# Side-chain swaps in a minibinder against the HflX G domain

The target was the Hflx-type G domain of the GTPase HflX from Magnetococcus marinus.

Target sequence: FTVALVGYTNAGKSTLFNLLTRAGVLAEDKLFATLDPTMRAVDLPDGGRILLSDTVGFIRQLPHQLVAAFKATLEEVMSADMLLHVVDLSDPEWERYVESVNGVLQELEVQHTRTLTVYNKIDRLESRGILERELARGDTIGVSAQTGEGVEPLLSELRRAVGRAM

Starting binder sequence: SEERLRRLNDRILELQRMFKSGEITLEEFERELDKLEEKYRDSPEVQEFLKNIRNAFKFRDHLRNQ

All structures and changes in binding were computed predictions rather than laboratory measurements.

## Step 1: Arg60→Asn + Asn65→Phe

With Arg60→Asn + Asn65→Phe in the binder's third helix, predicted affinity was lower. Arg60 had formed a salt bridge with target Glu76, whereas Asn65 had no stable partner. Losing the charge pair may have mattered, but the variant could not be placed reliably and the swaps were not separated. The starting design remained the parent sequence.

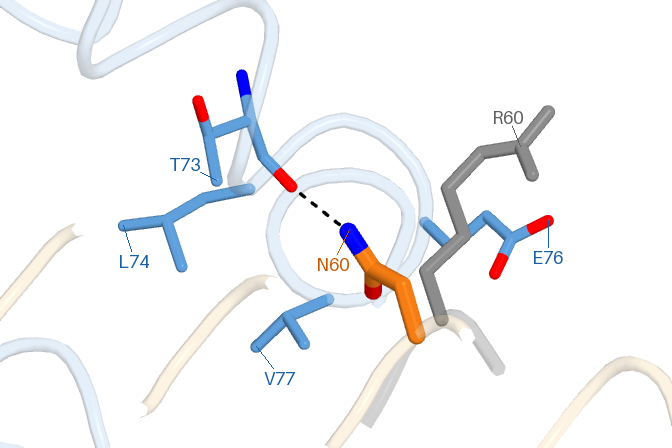
Arg60→Asn beside target Thr73, Glu76 and Val77, with the old side chain gray, the new one orange and target residues blue. The close-ups each come from a single predicted structure, whose polar contacts are dashed; the discussion ignores those that don't recur across predictions.

## Step 2: His62→Tyr

In the His62→Tyr variant, the modelled interaction was slightly strengthened. Near the end of helix 3, histidine had rested against target Leu35; tyrosine also reached target Phe32 and Leu51. The larger ring probably covered this hydrophobic patch more fully, and the swap was carried forward.

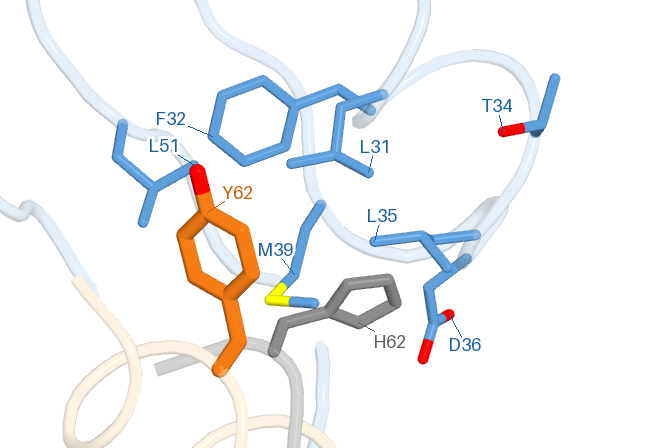
His62→Tyr among target Phe32, Leu35, Met39 and Leu51.

## Step 3: Leu5→Tyr + Glu45→Ile

The pair Leu5→Tyr + Glu45→Ile was predicted to enhance affinity. In helix 1, Tyr5 kept leucine's contacts with target Pro63 and Gln65 and added Leu66. In helix 3, Glu45 had grazed target Gln61 and Pro63, and isoleucine extended this light contact to Ile59 and Leu62. Either swap could have suited this largely nonpolar stretch, and both entered the parent sequence.

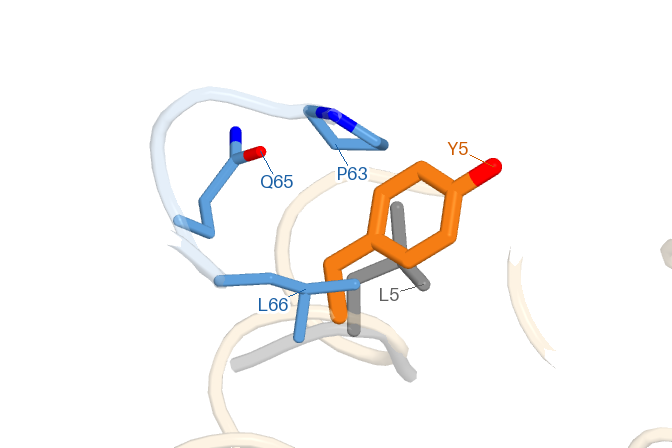
Leu5→Tyr beside target Pro63, Gln65 and Leu66.

## Step 4: Tyr5→Leu + Asn9→Gly

The computed effect of Tyr5→Leu + Asn9→Gly on binding was about neutral. Leucine gave up target Leu66, while glycine lost asparagine's hydrogen bond to the backbone of target Ala69. Binder Gln16 gained a bond to that same backbone, perhaps compensating. Neither original side chain appeared essential, but the parent sequence was retained.

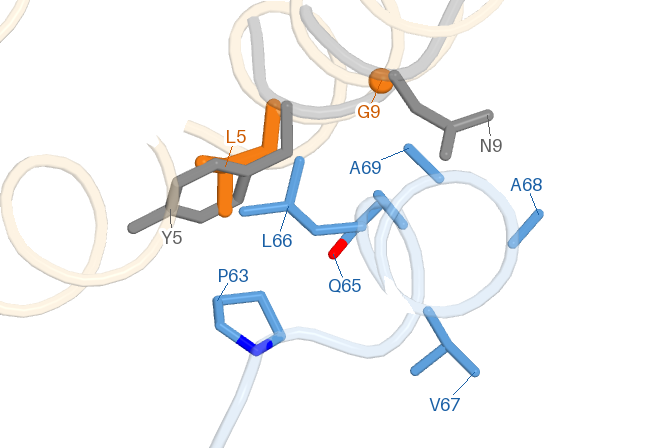
Tyr5→Leu + Asn9→Gly near target Pro63, Gln65, Leu66 and Ala69.

## Step 5: Ala56→Gly + Leu63→Lys

The binder carrying Ala56→Gly + Leu63→Lys underperformed the parent sequence in predicted binding. Ala56, in helix 3, had brushed target Thr55, Val56, Thr73 and Val77; glycine no longer reached Val56. Where leucine had made only glancing contacts, Lys63 lay against target Thr2 and hydrogen-bonded to the backbone of target Ser79. Despite that new bond, the pair was set aside.

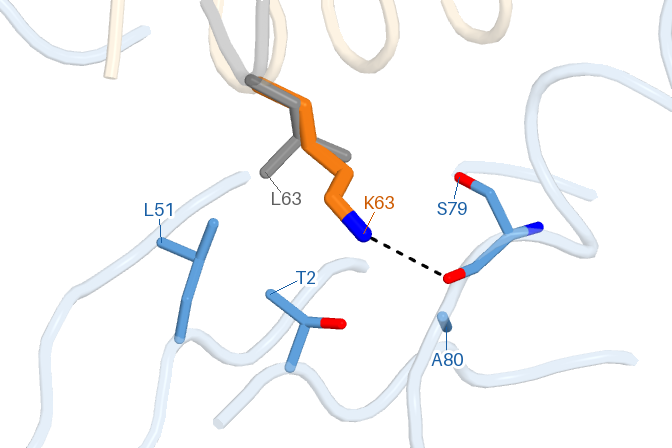
Leu63→Lys near target Thr2, Leu51 and Ser79.

## Step 6: Leu63→Lys

With Leu63→Lys alone, predicted affinity was essentially unchanged, and the parent sequence stood. Lysine again met target Thr2 and bonded to the Ser79 backbone. The preceding loss therefore pointed to binder Gly56, which in that setting may have left a small gap or made the helix less stable.

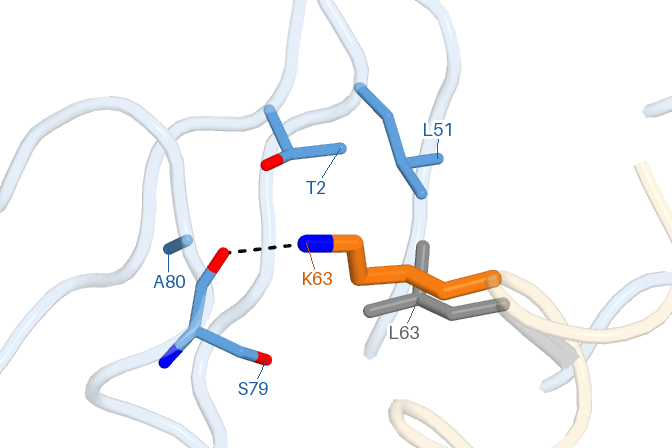
Leu63→Lys with target Thr2, Ser79 and Ala80.

## Step 7: Arg60→Phe

In the Arg60→Phe variant, the modelled interaction was weakened. The ring lay against target Glu76 and Val77 but could not reproduce arginine's salt bridge. The binder also shifted, losing contacts that included the one between its Phe49 and target Ala69. Either the missing charge or an awkward fit could explain the result, and the swap was not kept at this step.

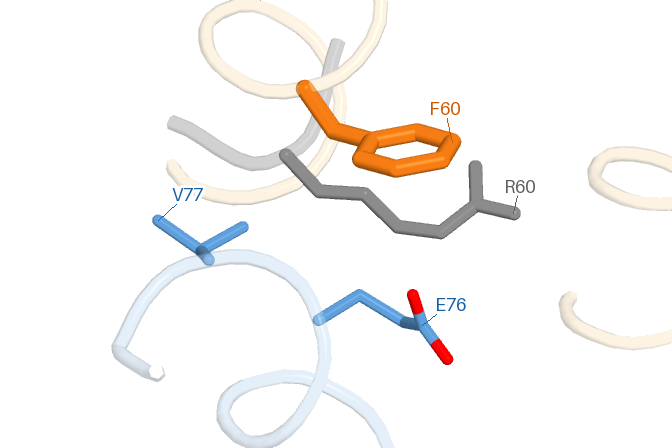
Arg60→Phe beside target Glu76 and Val77.

## Step 8: Ala56→Gly + Arg60→Phe + Leu63→Lys

The combination Ala56→Gly + Arg60→Phe + Leu63→Lys was predicted to enhance affinity, and it became the parent sequence. Phe60 rested on target Glu76 without a salt bridge, Gly56 added a faint contact with that residue, and Lys63 only skimmed the target. Elsewhere, binder Gln16 and Ile53 gained contacts with target Ala69, and binder Asn52 with target Gly57.

The swaps apparently depended on one another, since Phe60 alone and the other two together had each fared poorly. One plausible reading is that removing the methyl group at position 56, a helical turn from the new ring, let the helix settle in a way that accommodated it.

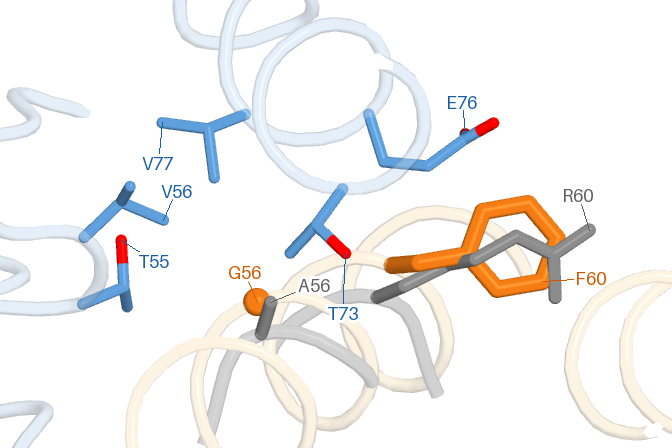
Ala56→Gly + Arg60→Phe facing target Thr55, Thr73, Glu76 and Val77.

## Step 9: Gln16→Met + Phe57→Ala

The expected effect of Gln16→Met + Phe57→Ala on binding was roughly neutral. Methionine exchanged glutamine's hydrogen bonds to target Ala69 and Thr73 for packing against Ala72 and Thr73. Alanine lost the ring's contacts with target Thr73 and Glu76, but its backbone bonded to Glu76. These exchanges may have balanced, and neither swap was adopted.

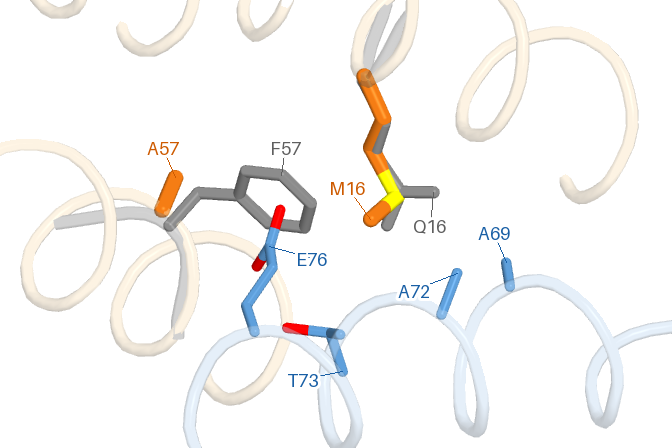
Gln16→Met + Phe57→Ala near target Ala69, Ala72, Thr73 and Glu76.

## Step 10: Phe49→Leu + Asn52→Thr

Carrying Phe49→Leu + Asn52→Thr, the binder about matched the parent sequence in predicted binding and did not replace it. Leucine kept target Leu66 and Phe70, trading Leu62 and Ala69 for Ile59. Threonine preserved asparagine's hydrogen bond to the backbone of target Gly57. Both helix 3 positions thus retained their chemical roles, which probably explained the tolerance.

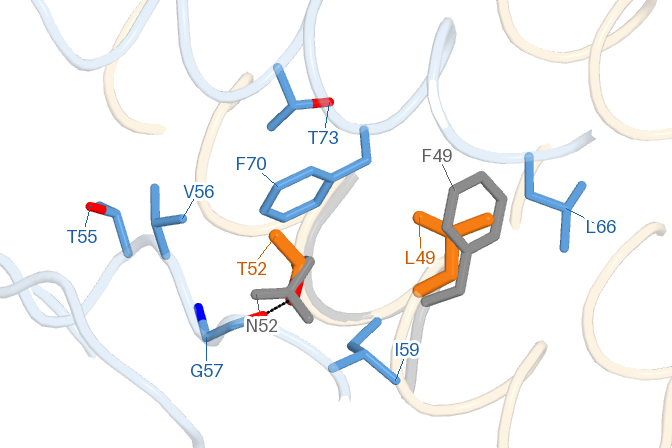
Phe49→Leu + Asn52→Thr among target Gly57, Ile59, Leu66 and Phe70.

## Step 11: Ile45→Glu + Gly56→Ala

Once Ile45→Glu + Gly56→Ala restored two starting residues, predicted affinity fell. Both positions kept their target partners, so their own contacts did not explain the decline. However, binder Gln16 and Ile53 lost their contacts with target Ala69, and binder Phe57 lost target Thr73. This was compatible with alanine hindering the fit alongside Phe60, although the charge on Glu45 could also have contributed. Both swaps were discarded.

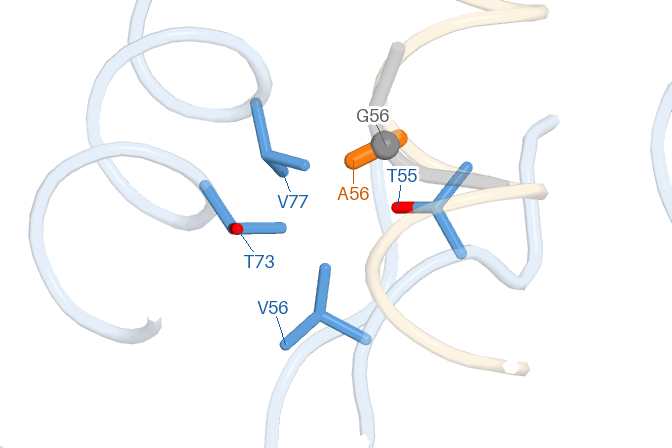
Gly56→Ala facing target Thr55, Val56, Thr73 and Val77.

## Step 12: Asn52→Leu + Lys58→Tyr

In the Asn52→Leu + Lys58→Tyr variant, the predicted interaction was greatly weakened. Asn52 had bonded to the backbone of target Gly57, and Lys58 had formed a salt bridge with target Asp36. Leucine's side chain cannot hydrogen-bond and tyrosine lacks a positive charge, so both polar anchors were presumably lost. The modelled arrangement was too uncertain to confirm this, and the pair was dropped.

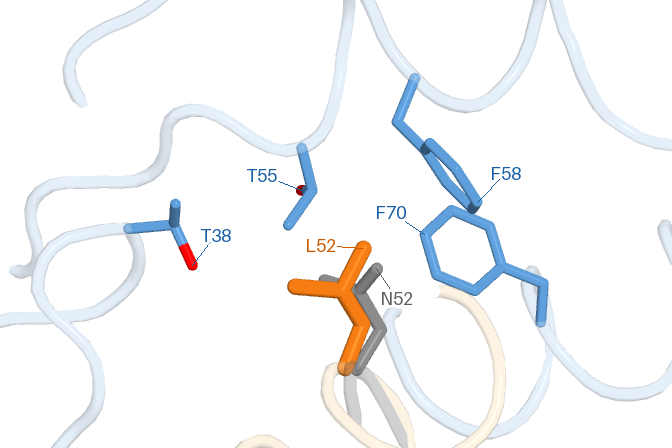
Asn52→Leu near target Thr38, Thr55, Phe58 and Phe70, with the old binder overlaid on the new pose.

## Step 13: Ile12→Val

The swap Ile12→Val was predicted to be affinity-neutral. Although one carbon smaller, valine still reached target Ala69 from helix 1, suggesting that the extra bulk contributed little. The parent sequence kept isoleucine.

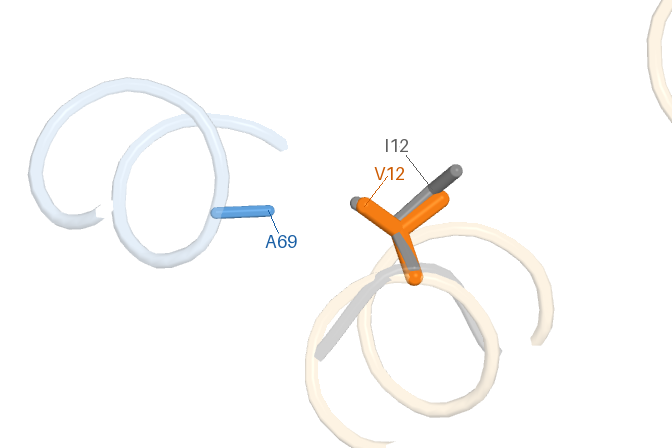
Ile12→Val beside target Ala69.

## Step 14: Leu8→Phe + Lys20→Tyr + Gly56→Met

The computed effect of Leu8→Phe + Lys20→Tyr + Gly56→Met was strongly unfavorable for binding. Phe8 retained target Leu66, but Tyr20 lost lysine's salt bridge to target Glu76. Met56 pressed against target Thr73, Glu76 and Val77, which glycine had only brushed, and binder Phe49 lost target Leu62 and Leu66. Crowding and the missing charge were both plausible causes, with neither isolated. None of the swaps was retained.

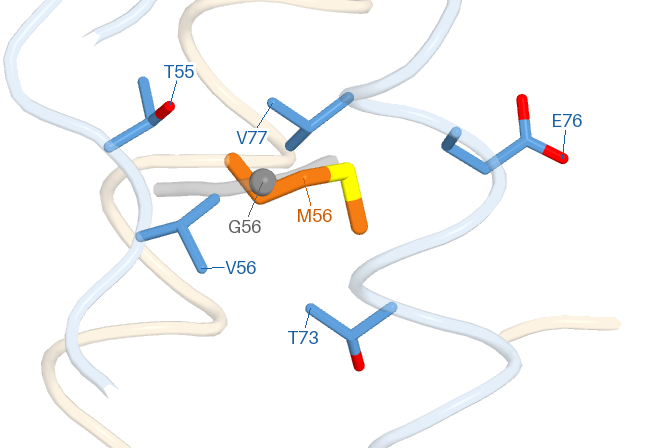
Gly56→Met facing target Thr73, Glu76 and Val77.

## Step 15: Leu13→Ile + Phe59→Ile

The binder bearing Leu13→Ile + Phe59→Ile fell short of the parent sequence in predicted binding. Ile13 kept target Ala69 but lost Ala68. Phe59 had spanned target Thr2, Met39, Ser53, Val77 and Ala80, whereas isoleucine reached only Thr38, Met39 and Val77. The β-branched replacements probably filled one or both sites less well, and they were not carried forward.

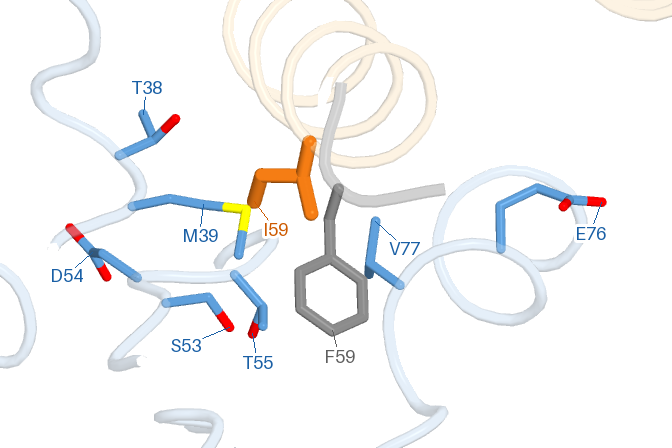
Phe59→Ile among target Thr38, Met39, Ser53 and Val77.

## Step 16: Asn9→Asp + Ile12→Val

With Asn9→Asp + Ile12→Val in place, expected affinity was lower, and the parent sequence stayed. Because Val12 alone had been neutral, aspartate was the likelier cause, yet it kept asparagine's contacts with target Gln65, Leu66 and the Ala69 backbone. Glycine had been tolerated here in an earlier background, so the cost may have come from partly burying a negative charge.

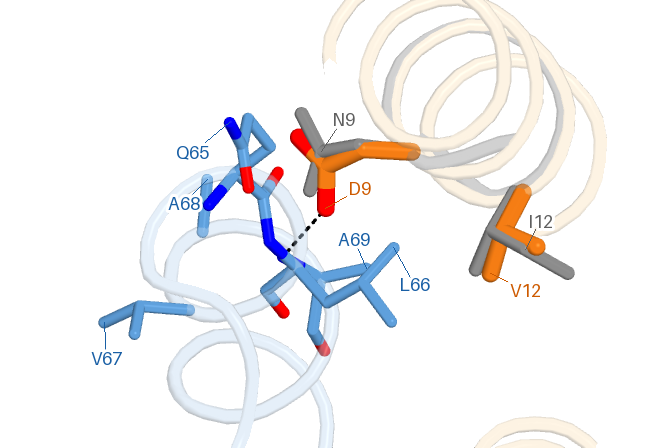
Asn9→Asp + Ile12→Val near target Gln65, Leu66 and Ala69.

## Step 17: Arg7→Glu + Ile12→Val + Phe57→Ala

In the Arg7→Glu + Ile12→Val + Phe57→Ala variant, the modelled interaction was broadly preserved. Position 7 had no consistent target partner with either charge, and Val12 still met target Ala69. Ala57 again replaced ring packing with a backbone hydrogen bond to target Glu76, suggesting that this ring was dispensable. The parent sequence was unchanged.

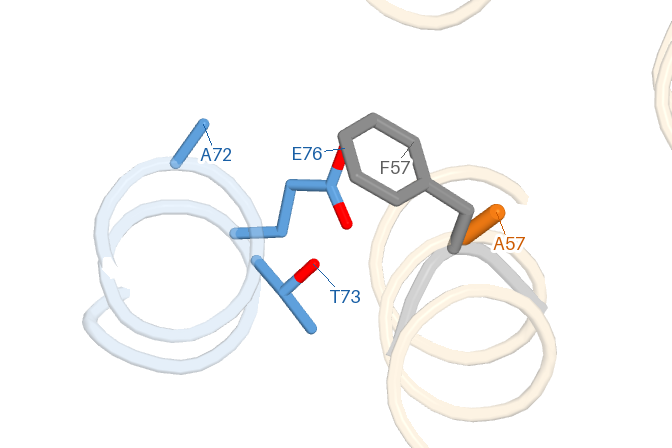
Phe57→Ala beside target Ala72, Thr73 and Glu76.

## The final design and what the target favored

The best design overall came from step 8 and carried Leu5→Tyr + Glu45→Ile + Ala56→Gly + Arg60→Phe + His62→Tyr + Leu63→Lys. Its predicted binding was far better than that of the starting design, although confidence in the modelled interface was moderate.

Final binder sequence: SEERYRRLNDRILELQRMFKSGEITLEEFERELDKLEEKYRDSPIVQEFLKNIRNGFKFFDYKRNQ

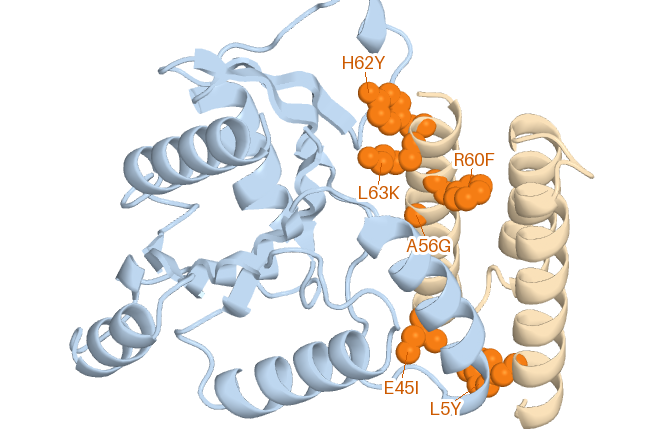
The final complex, with the target pale blue, the binder pale orange and side chains differing from the start as orange spheres.

The predictions favored broad nonpolar coverage from two binder helices. Tyr5, Leu8, Ile12, Leu13, Ile45 and Phe49 lined the target from Leu62 to Phe70, with smaller hydrophobic residues tolerated at binder positions 12 and 49. Farther along helix 3, the preferred designs had aromatic rings at position 59, against target Met39 and Val77, and at position 62, against target Phe32 and Leu35.

They also favored keeping polar anchors on the binder: a hydrogen-bonding side chain at position 52 for the target Gly57 backbone, and positive charges at positions 58 and 20 for target Asp36 and Glu76, respectively. The largest predicted losses accompanied their removal, though always in combined swaps. Binder positions 7, 16 and 57 appeared more permissive.

Phenylalanine at binder position 60 was favored only together with Gly56 and Lys63, so these positions are best chosen as a group. The predictions argued against otherwise removing Arg60, against a negative charge at position 9 and, less directly, against bulk at position 56.